The target is a putative pre-16S rRNA nuclease. Its site spans helices, strands and loops, with hydrophobic side chains lying among charged ones.

Target sequence: MKRYIALDIGDVRIGVARSDIMGIIASPLETINRKKVKSVKRIAEICKENDTNLVVVGIPKSLDGEEKRQAEKVREYIEKLKKEIENLEIIEVDERFSTVIADNILKELNKNGAIEKRKVVDKVAASIILQTYLDMKK

Starting design, an 81-residue helical minibinder: QPSESEREREKREIRIAIEILLRFARYMNNLMFQIVRELVSTDDEEELRIAKRILEIFDESTEILDEILEKLEERLEELSQ

Folding the sequences together gives this model.
């Protein structure tokens, strides 16, 4: 049996979540600061530490302008991951439903945008993405 | 070596334990979401500190829960061979 890793890929930070060994419950794991670490390498380490190559990625599908550009950035990042992580299995999840929940949280954060709040929200968003996928695959 | 009936009883007990722990994990996640909403919505420095501390406790509890679930699943697999 294998765990699932989920990524909420942003320009500055990547939220990371992990499932239990049976792939039922998602939990926040960490937030990667892309400006401070080589994020592709850190994700490869996380996959190795968790003995998995199953990576769920939230990506907006069927989008207009600005969201389409963000999805292109995410897909470019996924290609970098595939080059560094052998046998990587990417599972794309439409994050529009999960993004609505995260967007409501982030709108409140705009009034008081402390970095520590953003770190928490990013990894929690990754957990929501993963839990949505795990619940659907049942 | 345990008998077939002893193995089936232990497997049943392990499945019950796993079910309880997974239900607990879902309750923990629901509470975590509530704490995150509080953290995001407050400007009060004390409330921020308390929320962060509670979220650290959830992180630690999640790690312990995951270790227990992993051990139970391993034992269940052993009994199924």
């Amino acid at each position: 049996m294998k765990r699932y890793i989920a990524l909420d890929i942003g320009d500055v930070r990547i939220g990371v979540a992990r499932s239990d060994i049976m792939g039922i419950i998602a939990s926040p794991l960490e937030t990667i600061n892309r400006k401070k670490v080589k994020s592709v390498k850190r994700i490869a380490e996380i996959c190795k530490e968790n003995d998995t190559n199953l990576v769920v990625v939230g990506i907006p599908k069927s989008l207009d302008g600005e969201e389409k550009r963000q999805a292109e950035k995410v897909r470019e990042y996924i290609e970098k991951l595939k080059k560094e992580i052998e046998n990587l299995e990417i599972i794309e999840v439409d994050e529009r439903f999960s993004t609505v929940i995260a967007d409501n949280i982030l709108k409140e954060l705009n009034k008081n945008g402390a970095i520590e709040k953003r770190k928490v929200v990013d990894k929690v968003a990754a957990s929501i993405i993963l839990q949505t996928y795990l619940d659907m695959k049942k | 070596q345990p008998s077939e009936s002893e193995r089936e009883r232990e497997k049943r007990e392990i499945r019950i334990a796993i079910e309880i722990l997974l239900r607990f994990a879902r309750y923990m996640n629901n509470l975590m979401f509530q704490i995150v909403r509080e953290l995001v919505s407050t400007d009060d420095e004390e409330e921020l500190r308390i929320a962060k501390r509670i979220l650290e406790i959830f992180d630690e509890s999640t790690e312990i829960l995951d270790e227990i679930l992993e051990k139970l699943e391993e034992r269940l697999e052993e009994l199924s061979q």

All structures and binding effects here were computed, not measured, and may be mistaken. Each mutant was made from the best design so far and compared with it, and only predicted improvements were carried forward.

The first mutation, A25L, replaced a helix 1 alanine that lay against the target's Ile25. The mutant was predicted to bind better and became the best design so far. Leucine kept that contact, the binder's Leu22 joined it, and the binder's Asn29 gained a hydrogen bond to target Ser27. The larger hydrophobic side chain probably filled space that alanine had left open.

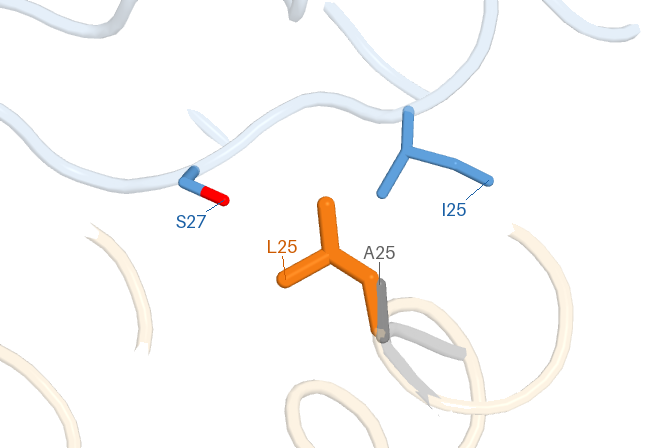
A25L near target Ile25 and Ser27, with the old side chain gray, the new one orange and target residues blue. These views use one predicted model apiece and draw its polar contacts as dashes; the description keeps to bonds found in a majority of the models.

F33L and V40Y came together. Phe33 had rested on the target's Ile101, Ile105, Val124 and Ile128, while Val40 touched its Glu108 and made backbone hydrogen bonds to its Asn112 and Lys117. The pair was expected to hurt binding greatly. No reliable placement of the binder emerged, so neither lost aromatic packing nor crowding by tyrosine could be singled out.

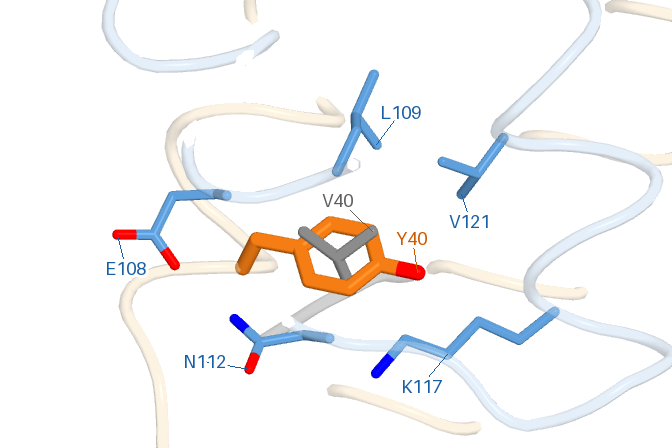
V40Y beside target Glu108, Asn112, Lys117 and Val121.

In helix 2, K52L removed a salt bridge to target Glu116. Predicted binding stayed about the same. Leucine leaned on Glu116 instead, and the binder's Leu39 and Leu55 reached target Val120, perhaps making up for the lost charge pair.

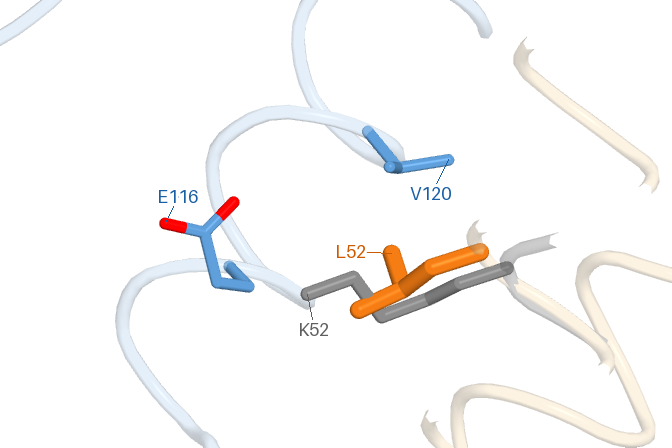
K52L with target Glu116 and Val120.

The next mutant combined N29S and D66W. Asn29 had hydrogen-bonded to target Ser27 and the backbone of target Ala26, and Asp66 had formed salt bridges with target Arg3 and Arg18. It was predicted to bind far worse. Serine hardly reached the target, tryptophan spread over target Arg18, Ser19, Asp20 and Ser27, and the binder's Ile18, Leu22 and Leu39 lost contacts. Added bulk apparently could not replace the polar interactions, though either mutation could have been responsible.

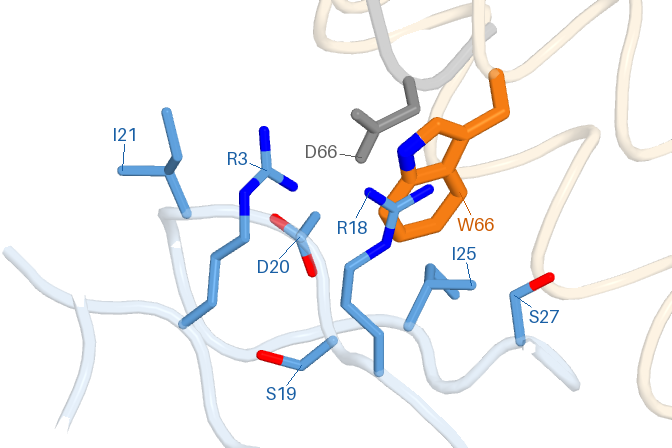
D66W among target Arg3, Arg18, Ser19, Asp20 and Ser27.

R37A and K52M altered an arginine lying on target Ile105 and the lysine paired with target Glu116. Together they were expected to hurt binding. Alanine made no lasting contact, while methionine touched target Val120. Since leucine had been tolerated at 52, losing Arg37 was the likelier cause.

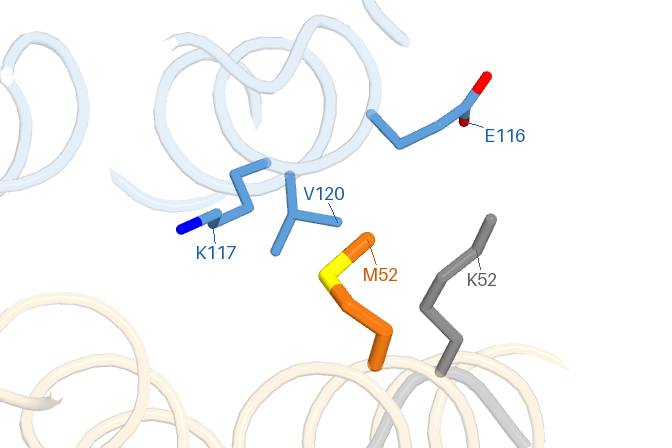
K52M near target Glu116, Lys117 and Val120.

V40I added one carbon to the valine resting on target Glu108. This mutant was predicted to bind worse. Isoleucine reached target Val121 and the binder's Asp43 paired with target Lys117, but the backbone hydrogen bond to target Asn112 disappeared. Room here may have been tight.

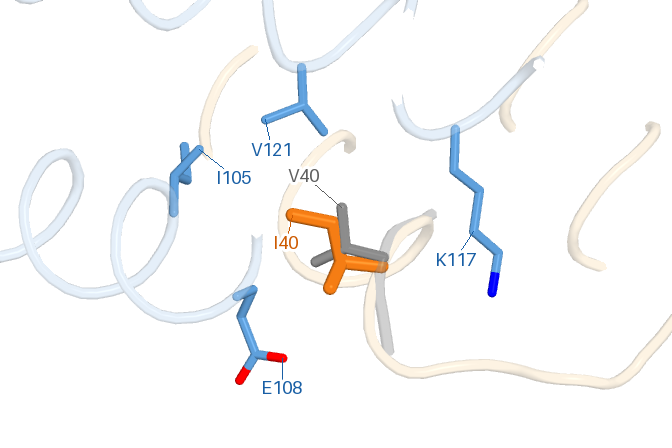
V40I with target Ile105, Glu108, Lys117 and Val121.

L25Y put an aromatic ring in place of the leucine on target Ile25. Much worse binding was predicted. Tyrosine still touched Ile25 and hydrogen-bonded to target Ser27, but the binder's Asn29 lost its own bond to that serine, and its Leu22 and Glu73 lost packing. The ring probably displaced its neighbours in a space that suited leucine.

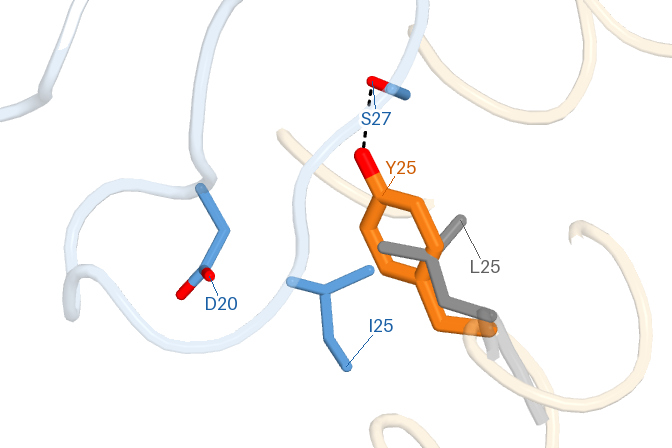
L25Y beside target Asp20, Ile25 and Ser27.

L22Y made the same exchange one turn earlier, where leucine touched target Met22 and Ile25. It was expected to make little difference. Tyrosine lay against target Asp20, Ile24 and Ile25 and hydrogen-bonded to Asp20. These gains may have offset lost packing on target Met22 and the lost bond from binder Asn29 to target Ser27.

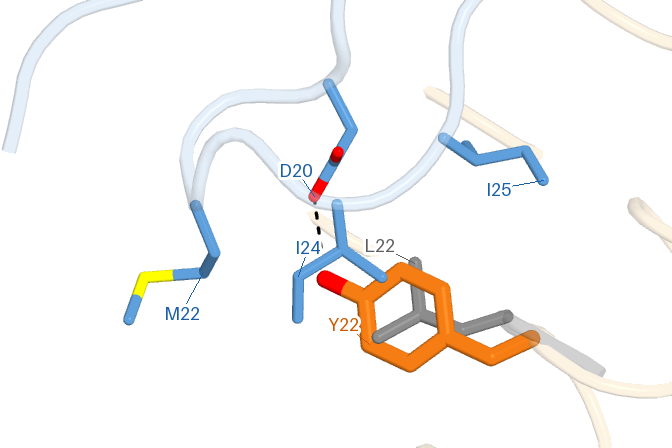
L22Y among target Asp20, Met22, Ile24 and Ile25.

R37Y was paired with E70Q, changing the arginine on target Ile105 and a glutamate salt-bridged to target Arg3. The prediction was for worse binding. Tyrosine met target Asn104 and Ile105, and glutamine hydrogen-bonded to Arg3. Both mutations removed a charge, and their effects could not be separated.

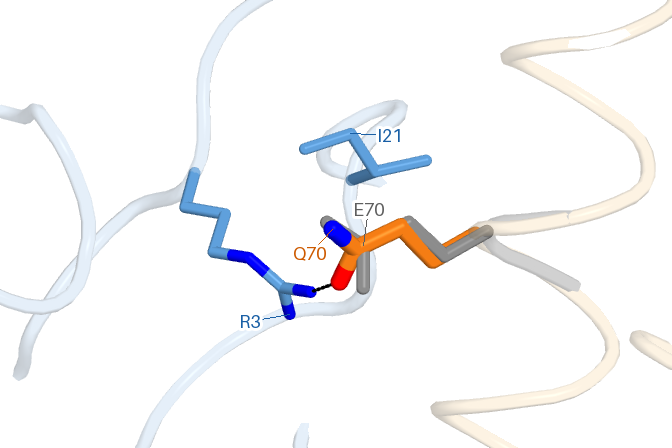
E70Q near target Arg3 and Ile21.

Another mutant carried E19D and E70T. Glu19 had no persistent target contact, whereas Glu70 held the salt bridge to target Arg3. It was predicted to bind better, and both mutations entered the best design so far. Asp19 likewise made no stable contact, and Thr70 hydrogen-bonded to Arg3. Binder Val40 lost its backbone bond to target Lys117, and binder Lys52 its salt bridge. The contacts did not explain the gain or show which mutation supplied it, but position 70 evidently did not need a charge.

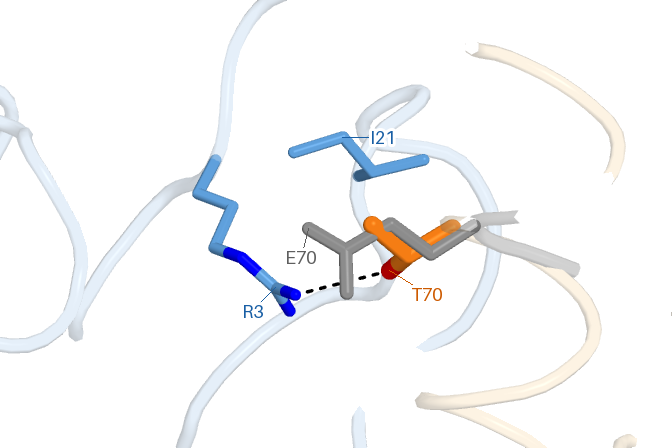
E70T near target Arg3 and Ile21.

L39Q and D66P replaced the leucine against target Lys117 and the aspartate bridging target Arg3 and Arg18. A large drop in binding was predicted, and the complex could not be modelled with confidence. Proline lacks the amide hydrogen that a helix needs, so it may have distorted helix 2 as well as removing the charge, although glutamine could also have contributed.

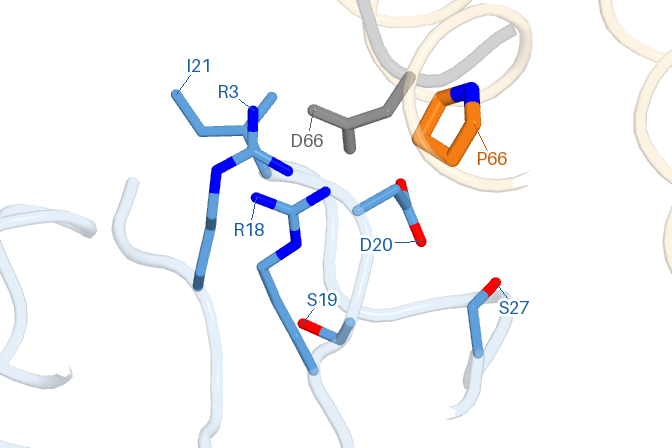
D66P with target Arg3, Arg18, Asp20 and Ser27.

L31I changed a helix 1 residue with no regular target contact. Predicted binding was essentially unchanged. Isoleucine did not engage the target either, which probably explained the tolerance, though binder Met32 slipped off target Val124.

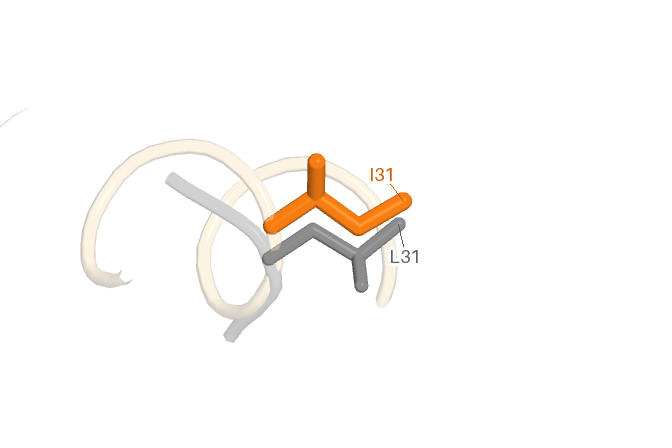
L31I, with no target residue close enough to be drawn.

Q1H and L48T altered the binder's first residue, which had no settled contact, and a leucine that only grazed target Lys117. They were expected neither to help nor to hurt. Histidine remained unengaged and threonine just brushed Lys117, suggesting that both positions were peripheral.

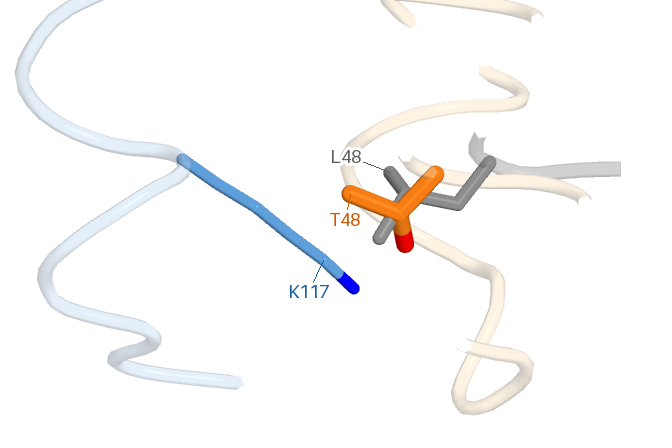
L48T near target Lys117.

L22A shortened the leucine lying on target Met22 and Ile25. The mutant was predicted to bind much worse. Alanine scarcely reached target Ile24 and Ile25, binder Ile18 and Asn29 lost contacts, and binder Glu73 came near the like-charged target Asp20. With tyrosine tolerated here, the position seemed to need bulk.

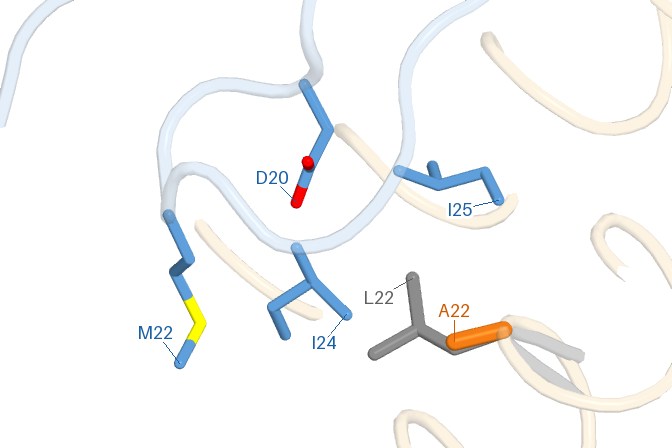
L22A among target Asp20, Met22, Ile24 and Ile25.

D66E lengthened the aspartate paired with target Arg3 and Arg18 while keeping its charge. This was expected to hurt binding badly. Glutamate gave up the salt bridges and hydrogen-bonded to target Ser27, which binder Asn29 released. Binder Ile18 and Leu22 also left target Met22. Charge alone was apparently insufficient: aspartate's shorter reach probably placed the carboxylate where the arginines could share it.

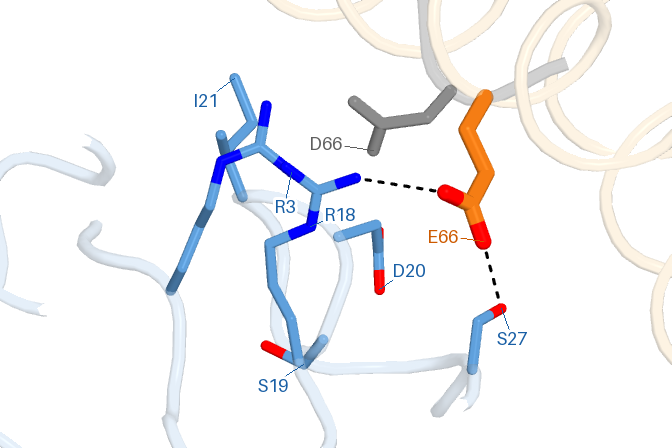
D66E with target Arg3, Arg18 and Ser27.

F33Y and K52F changed the phenylalanine on target Ile101, Val124 and Ile128 and a lysine that by then only skimmed target Glu116. The mutant was predicted to bind about equally well. Tyrosine preserved the ring's contacts, and Phe52 lay across target Glu116, Lys117 and Val120. As with leucine, extra packing at 52 seemed to add little.

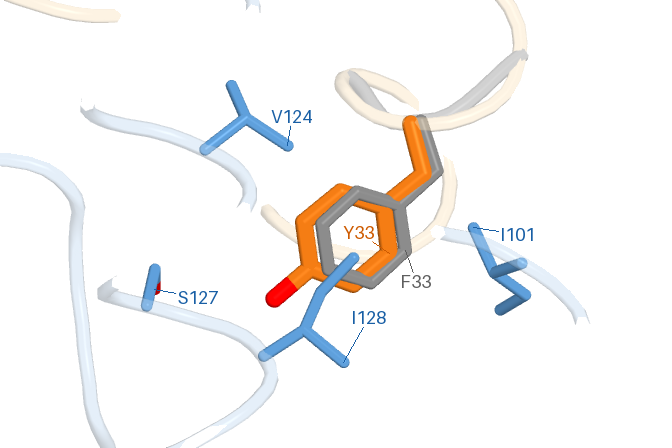
F33Y against target Ile101, Val124, Ser127 and Ile128.

N29I and M32I replaced the asparagine bonded to target Ala26 and Ser27 and the methionine on target Pro28 and Val124. Far worse binding was predicted, with no dependable arrangement of the complex. Isoleucine's side chain cannot hydrogen-bond and is stiffer than methionine's, so either change might have spoiled the fit.

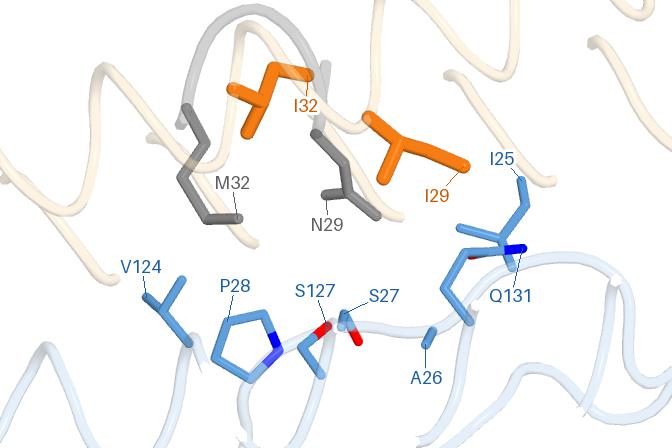
N29I and M32I near target Ala26, Ser27, Pro28 and Val124.

S41A removed the hydroxyl from a serine that made only glancing contact with target Glu108. No real change in binding was expected. Alanine brushed target Asn112, and binder Val40 regained its backbone bond to target Lys117. The hydroxyl had probably contributed little.

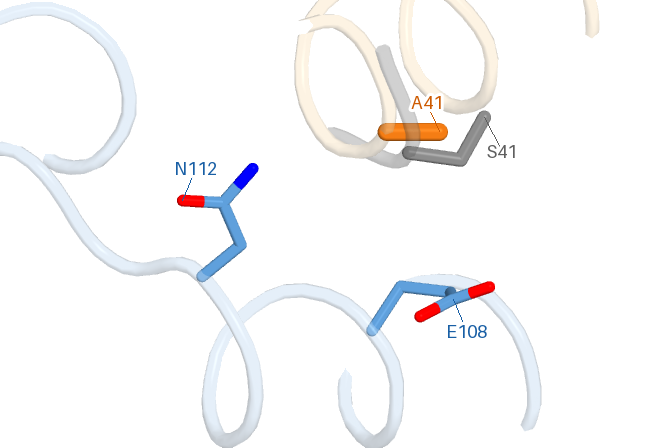
S41A near target Glu108 and Asn112.

The best design overall carried E19D, A25L and E70T. It was predicted to bind far better than the starting design, with a confidently modelled interface.

Final sequence: QPSESEREREKREIRIAIDILLRFLRYMNNLMFQIVRELVSTDDEEELRIAKRILEIFDESTEILDEILTKLEERLEELSQ

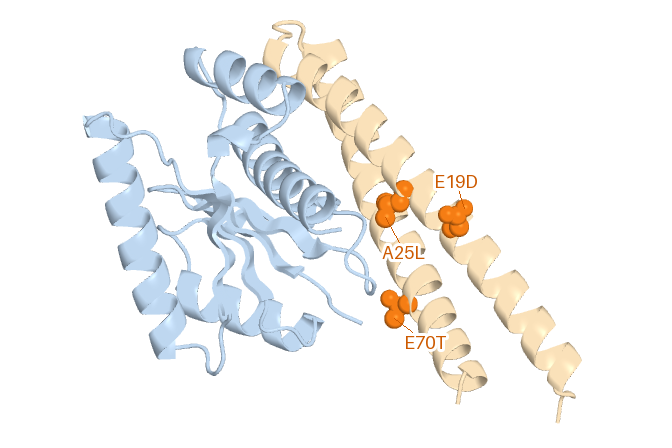
The final complex, with the target pale blue, the binder pale orange and the side chains changed by E19D, A25L and E70T as orange spheres.

Against this target, the predictions favored well-fitted hydrophobic side chains on binder helix 1. Over target Met22 and Ile25, that meant a bulky residue at 22 and leucine, rather than alanine or tyrosine, at 25. Valine was preferred to isoleucine at 40, beside target Glu108. Mutants that changed only in other ways fared better than those giving up an aromatic ring at 33, Asn29's hydrogen bonds, Met32, Arg37 or Leu39, but these binder positions were changed only in pairs, so the case for each was less certain.

On helix 2, the predictions favored aspartate at 66, facing target Arg3 and Arg18, while an uncharged threonine served at 70. Binder positions 1, 31, 41, 48 and 52 tolerated the changes tried without a predicted gain, apart from an ambiguous loss in the mutant with Met52. The main things to avoid were emptying position 22, overfilling 25 or 40, and disturbing Asp66, even with a residue of the same charge.